The binder covered a mostly helical surface of a tetratricopeptide repeat protein from Acidobacteriota, where tryptophans and aliphatic side chains lay among charged residues. All structures and binding outcomes here were computed, not measured.

Target sequence: MTKFEQDWVQSRVSLGAAAGWNTEEMRVIADLGYKLAQQGRNDEAITIFEGLAALAPATAYFQTALGALHLRNGELQQALQYLSAALESDPADIAALTNRGETYMRLGERHAAIRDLQMVVELSSRQVFDPLSLHQVRARALLTQLL

Starting 94-residue minibinder: MSINFEKILSFSSSGSKEKIMAILKIFAKLFSAEIKTLKDVLEELEEFIDDDDDDDDDDDDELEEEIKELLKAIYKIVKTIMMLVKILEKLMKQ

Modelled complex:
Amino acid sequence: MTKFEQDWVQSRVSLGAAAGWNTEEMRVIADLGYKLAQQGRNDEAITIFEGLAALAPATAYFQTALGALHLRNGELQQALQYLSAALESDPADIAALTNRGETYMRLGERHAAIRDLQMVVELSSRQVFDPLSLHQVRARALLTQLL
Amino acid sequence: MSINFEKILSFSSSGSKEKIMAILKIFAKLFSAEIKTLKDVLEELEEFIDDDDDDDDDDDDELEEEIKELLKAIYKIVKTIMMLVKILEKLMKQ
Repeated sequence: MTKFEQDWVQSRVSLGAAAGWNTEEMRVIADLGYKLAQQGRNDEAITIFEGLAALAPATAYFQTALGALHLRNGELQQALQYLSAALESDPADIAALTNRGETYMRLGERHAAIRDLQMVVELSSRQVFDPLSLHQVRARALLTQLL
Repeated sequence: MSINFEKILSFSSSGSKEKIMAILKIFAKLFSAEIKTLKDVLEELEEFIDDDDDDDDDDDDELEEEIKELLKAIYKIVKTIMMLVKILEKLMKQ
């Protein structure tokens, strides 16, 4: 057993590191998952991102993608789990906040939904380069329904 | 450098086997998805080959590079599966 395999068994490194994956190799697979999601092939995209999340569980983007896909499938508890995990790693992830806000809204958790969506609006107002991002527009629309 | 595999795995061996099995199932699905994507790309490339008047190589070059990237990814997925099976085999013997 290699040093990296031992480190993975002992939870000192990710599976991706132990198995010799680099960022570019994971990016190739992530591009496939993204293309499938754009085509509405949600279950296939979930399969891709589950593999990536197994390789690199600390990468917030993979968790956010899984959360968004489960939300599209109406699988609200799974979406909540993934989006909350993403926000533990990156509390300022605007996509994760927007998707979790919508997930909370559909779960009937009004206070939690408003809190996440107001955070999106506040974080987005600090971005000079993209003041009308899709997530900011979506968050404002959802807040109108909740307030 | 030598590590007592039995001591590490006996500490959480039941949970470790279930975790590895779950990851193997994820990777089996991932492998199947990558093979399906490769098949789709090969079908796309076949359309260019069926056109004997093929003096524009740009689309072929893009598809060939995509095939190379997919093959590298598939190879890494297989190597990861083999690593996980090897670890699982050691757990099952102990």

The binder's helix 2 lay against target W8, L15, I48 and L55, while helix 3 ran from target V28 past W21 to E5. Each variant was built on the best design so far, called the template.

As a variant of the template, L9->K + M83->F was a weaker predicted binder. Binder position 9, in helix 1, made no lasting contact either way. On helix 3, M83 had rested on target E5 and A19; the ring traded A19 for W8, L15 and A18. Meanwhile, binder F27 lost target L15 and binder T37 lost target L32, hinting at a cost to helix 2.

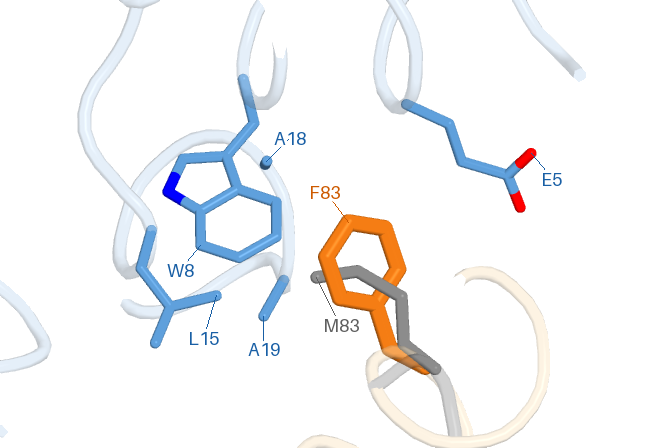
M83->F, old side chain gray and new orange, with target E5, W8, L15, A18 and A19 in blue. Throughout, dashed lines are the polar contacts of just the one model drawn; the description keeps to bonds found in a majority of the models.

Relative to the template, F27->L + D40->E + A73->S + M83->F greatly weakened the modelled association, leaving no reliable placement. Shrinking binder F27, which covered target L15 and L55, or putting a hydroxyl against target I29 may have spoiled hydrophobic packing.

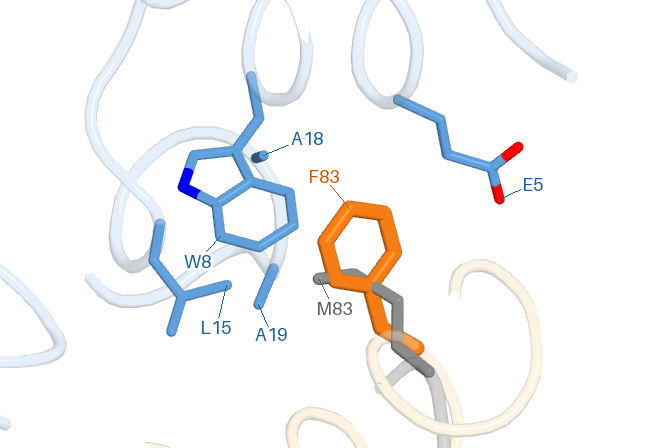
M83->F with target E5, W8, L15, A18 and A19.

I23->L + F27->N + K76->E + I77->H came out as likely far looser, with no dependable complex. Binder K76 had formed a salt bridge with target E25, so reversing its charge plausibly caused repulsion. Binder positions 27 and 77 also turned polar where they had met target L55 and W21.

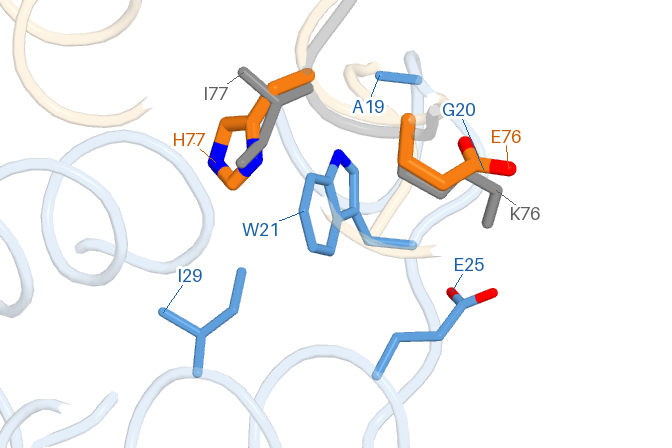
K76->E + I77->H overlaid on the earlier pose, with target G20, W21, E25 and I29.

T80->K: a much worse predicted binder, with no convincing placement. This helix 3 threonine had touched target A19 and hydrogen-bonded to W21. A long, charged lysine probably could neither fit there nor replace that bond.

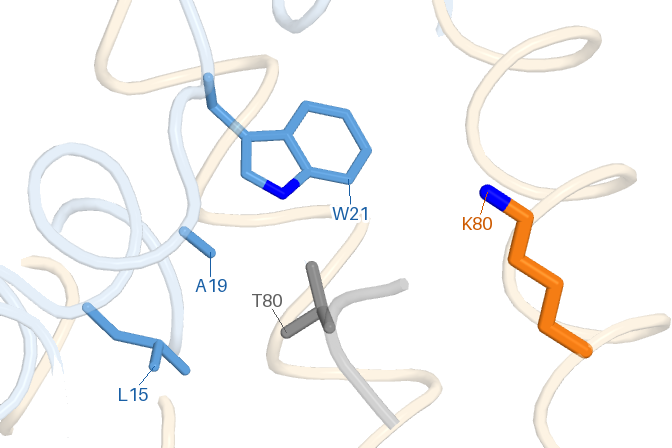
T80->K overlaid on the earlier pose, with target L15, A19 and W21.

One would expect I3->L + D40->E to bind far more weakly than the template. No trustworthy complex emerged, although binder I3 had lacked stable contacts and D40 only grazed target R41. The contacts did not explain this result.

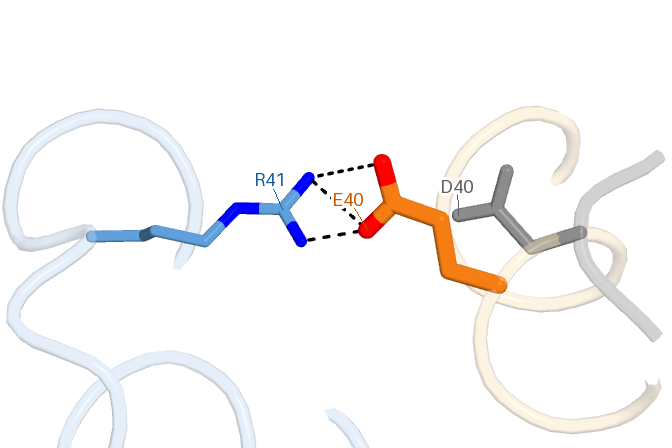
D40->E with target R41.

Here's the takeaway for K19->R: predicted binding improved. The helix 2 lysine had no steady partner, whereas arginine lay against target W8 and hydrogen-bonded to the backbone of W8 and V9. Its flat guanidinium group, rich in hydrogen-bond donors, likely suited both jobs. This became the template.

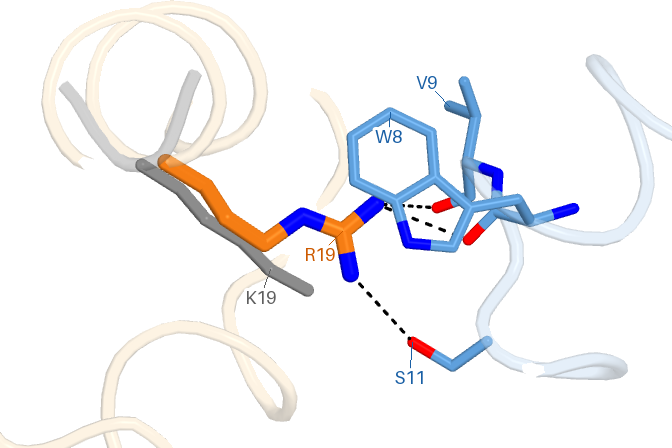
K19->R with target W8, V9 and S11.

As a variant of that template, M83->F alone was a much weaker predicted binder. The ring again reached target W8, L15 and A18, but binder R19 lost its hydrogen bond to target W8, binder K36 its salt bridge to target E44, and binder I87 its contact with target M1. Local gains apparently came at the neighbors' expense.

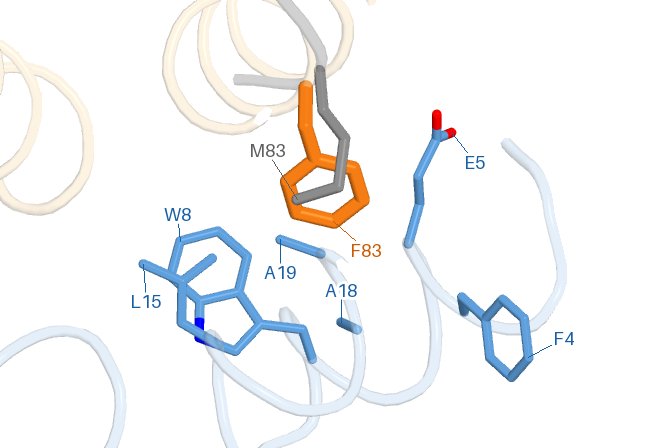
M83->F with target F4, E5, W8, L15, A18 and A19.

Relative to the template, S2->Q + E34->A + D40->P + L84->F sharply weakened the computed association. Binder position 84 moved from target W8 to L15, the binder shifted, and its I20 and I23 also left W8. The bulkier ring or a proline in helix 2 could have been responsible.

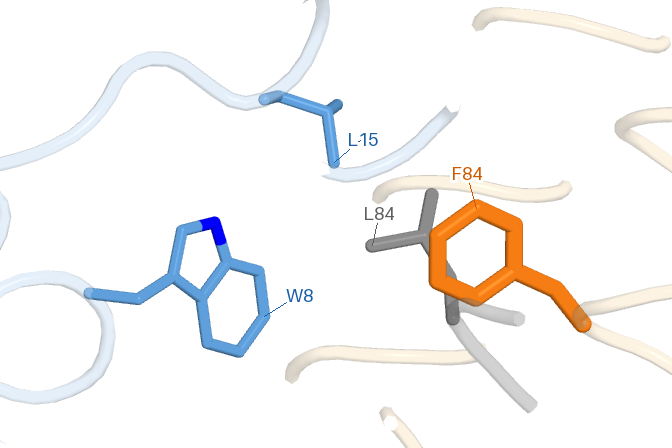
L84->F with target W8 and L15.

S16->Q + K86->R came out tighter in the prediction, and both swaps joined the template. On helix 2, serine had only brushed target V9; the longer glutamine lay against it and hydrogen-bonded to its backbone. Binder position 86 kept its salt bridge to target E5. The new bond was a plausible help, though neither swap was tested alone.

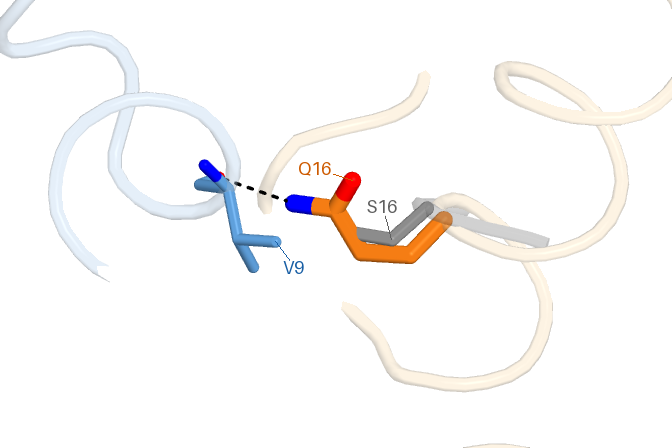
S16->Q with target V9.

I26->S + E34->Y + K76->V + K90->Y: a far worse predicted binder, without a credible placement. Valine could not reproduce binder K76's salt bridge to target E25 or its reach to the G20 backbone. Serine also offered less surface against target E50, so the cause may have been shared.

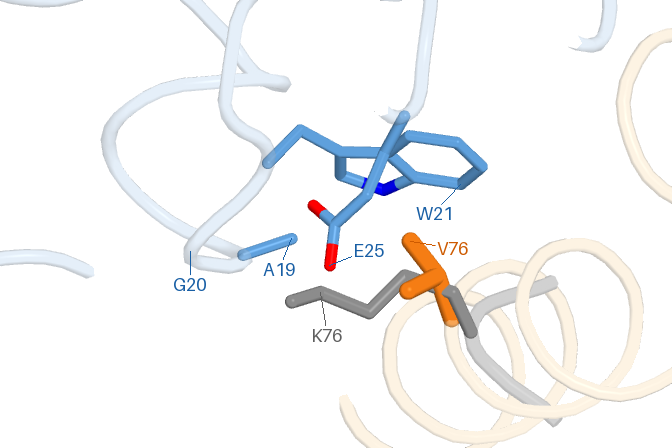
K76->V overlaid on the earlier pose, with target A19, G20, W21 and E25.

One would expect E6->L + K7->L + D40->E + M83->F to bind more tightly, and all four swaps were carried forward. Neither helix 1 leucine held on to the target. Binder E40 gained a salt bridge to target R41, despite nearby target E44. Binder F83 kept target E5 and A18 and exchanged A19 for F4 and L15, while binder K90 replaced R86 as E5's charged partner. Since F83 alone had hurt an earlier template, its value seemed to depend on its surroundings.

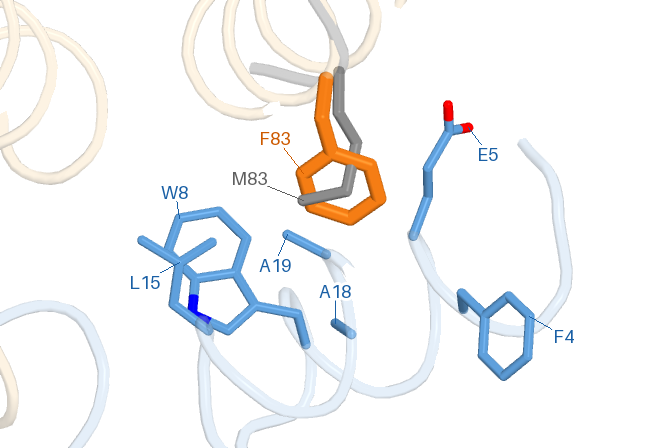
M83->F with target F4, E5, W8, L15, A18 and A19.

The takeaway for M1->N + S2->V + F27->L + K29->A: modelled binding deteriorated badly, and the placement became uncertain. The binder's first two residues had only skimmed the target. Likelier causes lay on helix 2, which lost its ring over target L15 and L55 and the lysine paired with target E50.

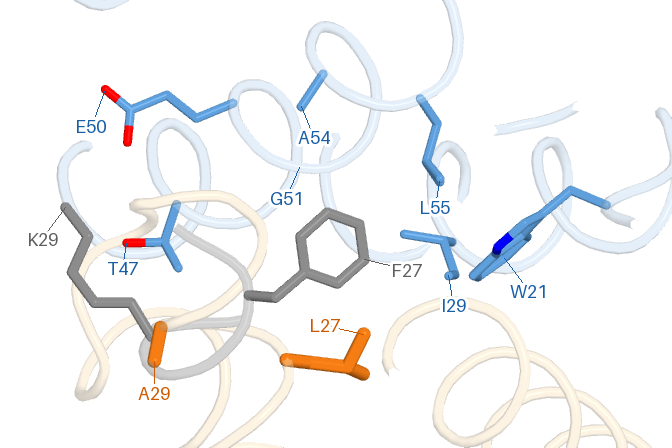
F27->L + K29->A overlaid on the earlier pose, with target T47, E50, G51, A54 and L55.

As a variant of the template, L70->I + Y75->K was predicted to bind about equally well and was not kept. Neither helix 3 position engaged the target before or after, which probably explained the tolerance.

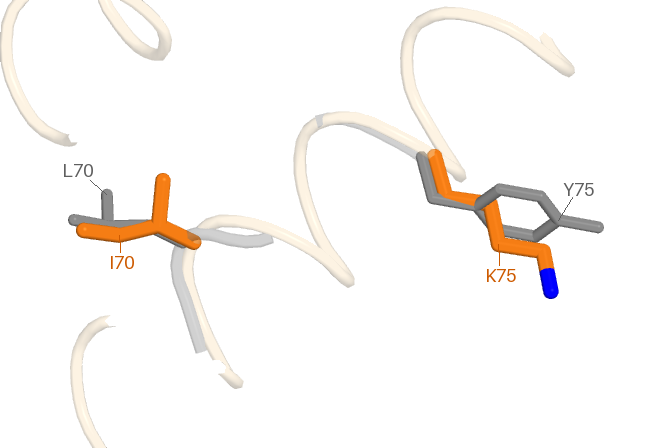
L70->I + Y75->K, with no target residue close enough to draw.

Relative to the template, I77->F weakened the predicted association. The helix 3 isoleucine had touched target W21; phenylalanine kept that contact and added target I29 and L55. The contacts alone did not explain the drop, though the ring may have crowded the site.

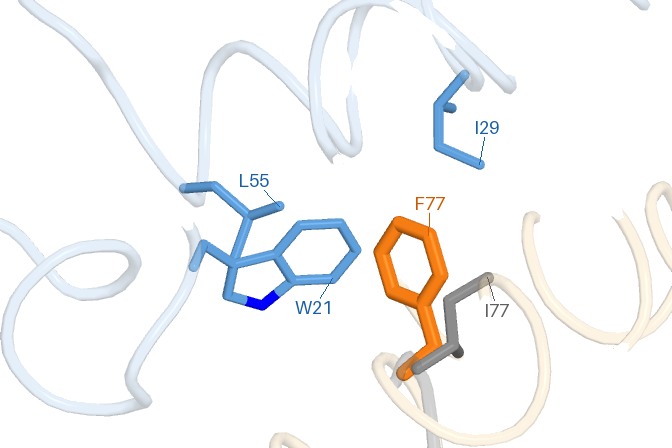
I77->F with target W21, I29 and L55.

K29->A + L84->A was modelled as far looser, with no reliable complex. The alanines removed helix 2's salt bridge to target E50 and a helix 3 leucine nestled against target W8 and L15. Either loss could have mattered.

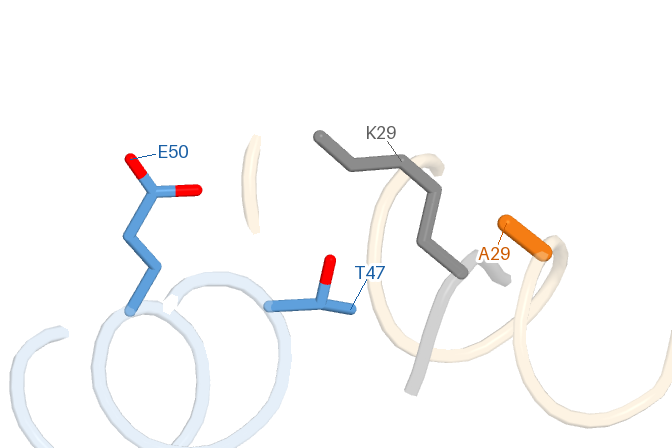
K29->A with target T47 and E50.

E34->K + K36->Y + T37->S + K90->R: a worse predicted binder. Binder R90 preserved the contacts with target M1 and E5, and binder position 34 stayed marginal. However, binder Y36 lost the salt bridge to target E44, binder S37 left target L32, and binder E40 parted from target R41. This stretch of helix 2 was the likelier culprit.

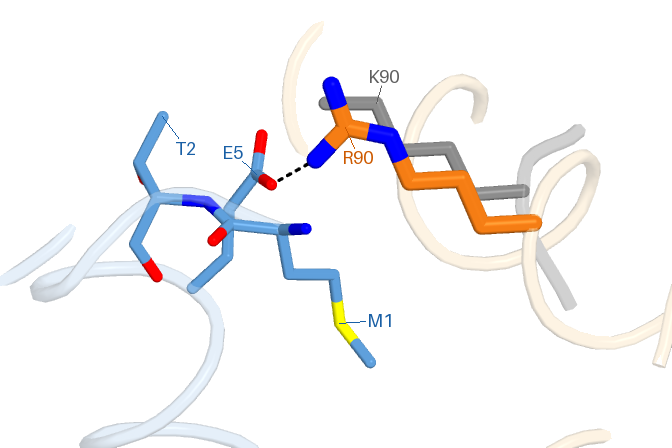
K90->R with target M1, T2 and E5.

One would expect M1->S + I20->T to bind about as tightly as the template, which stayed unchanged. The binder's first residue remained peripheral, and its T20 still met target W8, perhaps because threonine branches like isoleucine. Binder Q16 lost its hydrogen bond to target V9 with little net effect.

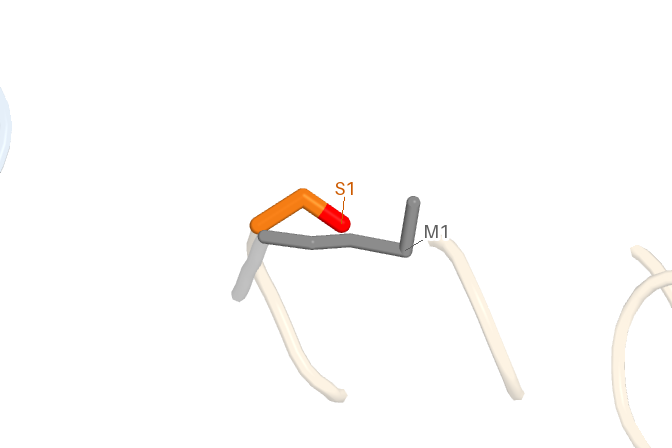
M1->S, with no target residue close enough to draw.

The takeaway for S2->F + R19->M + L30->I + I77->V: predicted binding deteriorated steeply. Binder F2 found no partner, while M19, I30 and V77 still met target W8, I48 and W21, respectively. Elsewhere, the binder lost Q16's hydrogen bond, F27's contact with target L15 and K29's salt bridge, suggesting that the reshaped side chains disturbed the wider fit.

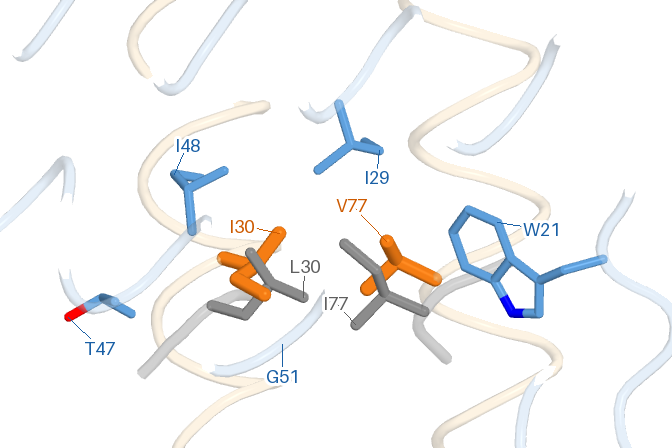
L30->I + I77->V with target W21, I29, T47, I48 and G51.

The best design overall carried E6->L + K7->L + S16->Q + K19->R + D40->E + M83->F + K86->R. It was predicted to bind far better than the start, with a confidently modelled interface.

Final sequence: MSINFLLILSFSSSGQKERIMAILKIFAKLFSAEIKTLKEVLEELEEFIDDDDDDDDDDDDELEEEIKELLKAIYKIVKTIMFLVRILEKLMKQ

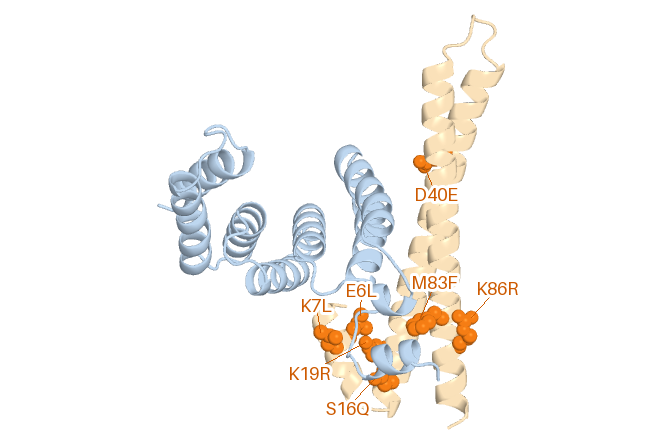
The final complex, target pale blue and binder pale orange, with side chains changed from the start as orange spheres.

The predictions favored a hydrophobic center: binder I20, I23, L84 and I87 around target W8, binder F27 over target L15 and L55, and binder L30 on target I48. Beside target W21, they preferred isoleucine at binder position 77 and a small, hydrogen-bonding threonine at 80. Long polar side chains lined the edges, most clearly binder R19 at target W8, with binder Q16 at target V9. Binder K29, K36, E40, E66, K76 and K90 paired with target E50, E44, R41, K35, E25 and E5, respectively.

The predictions argued against lysine at binder position 80 and phenylalanine at 77. Replacing binder F27, K29, K76 or L84 also fared poorly, though always alongside other swaps. Phenylalanine at binder position 83 was favored in only one combination, so extra bulk looked worthwhile only where the rest of the interface could accommodate it.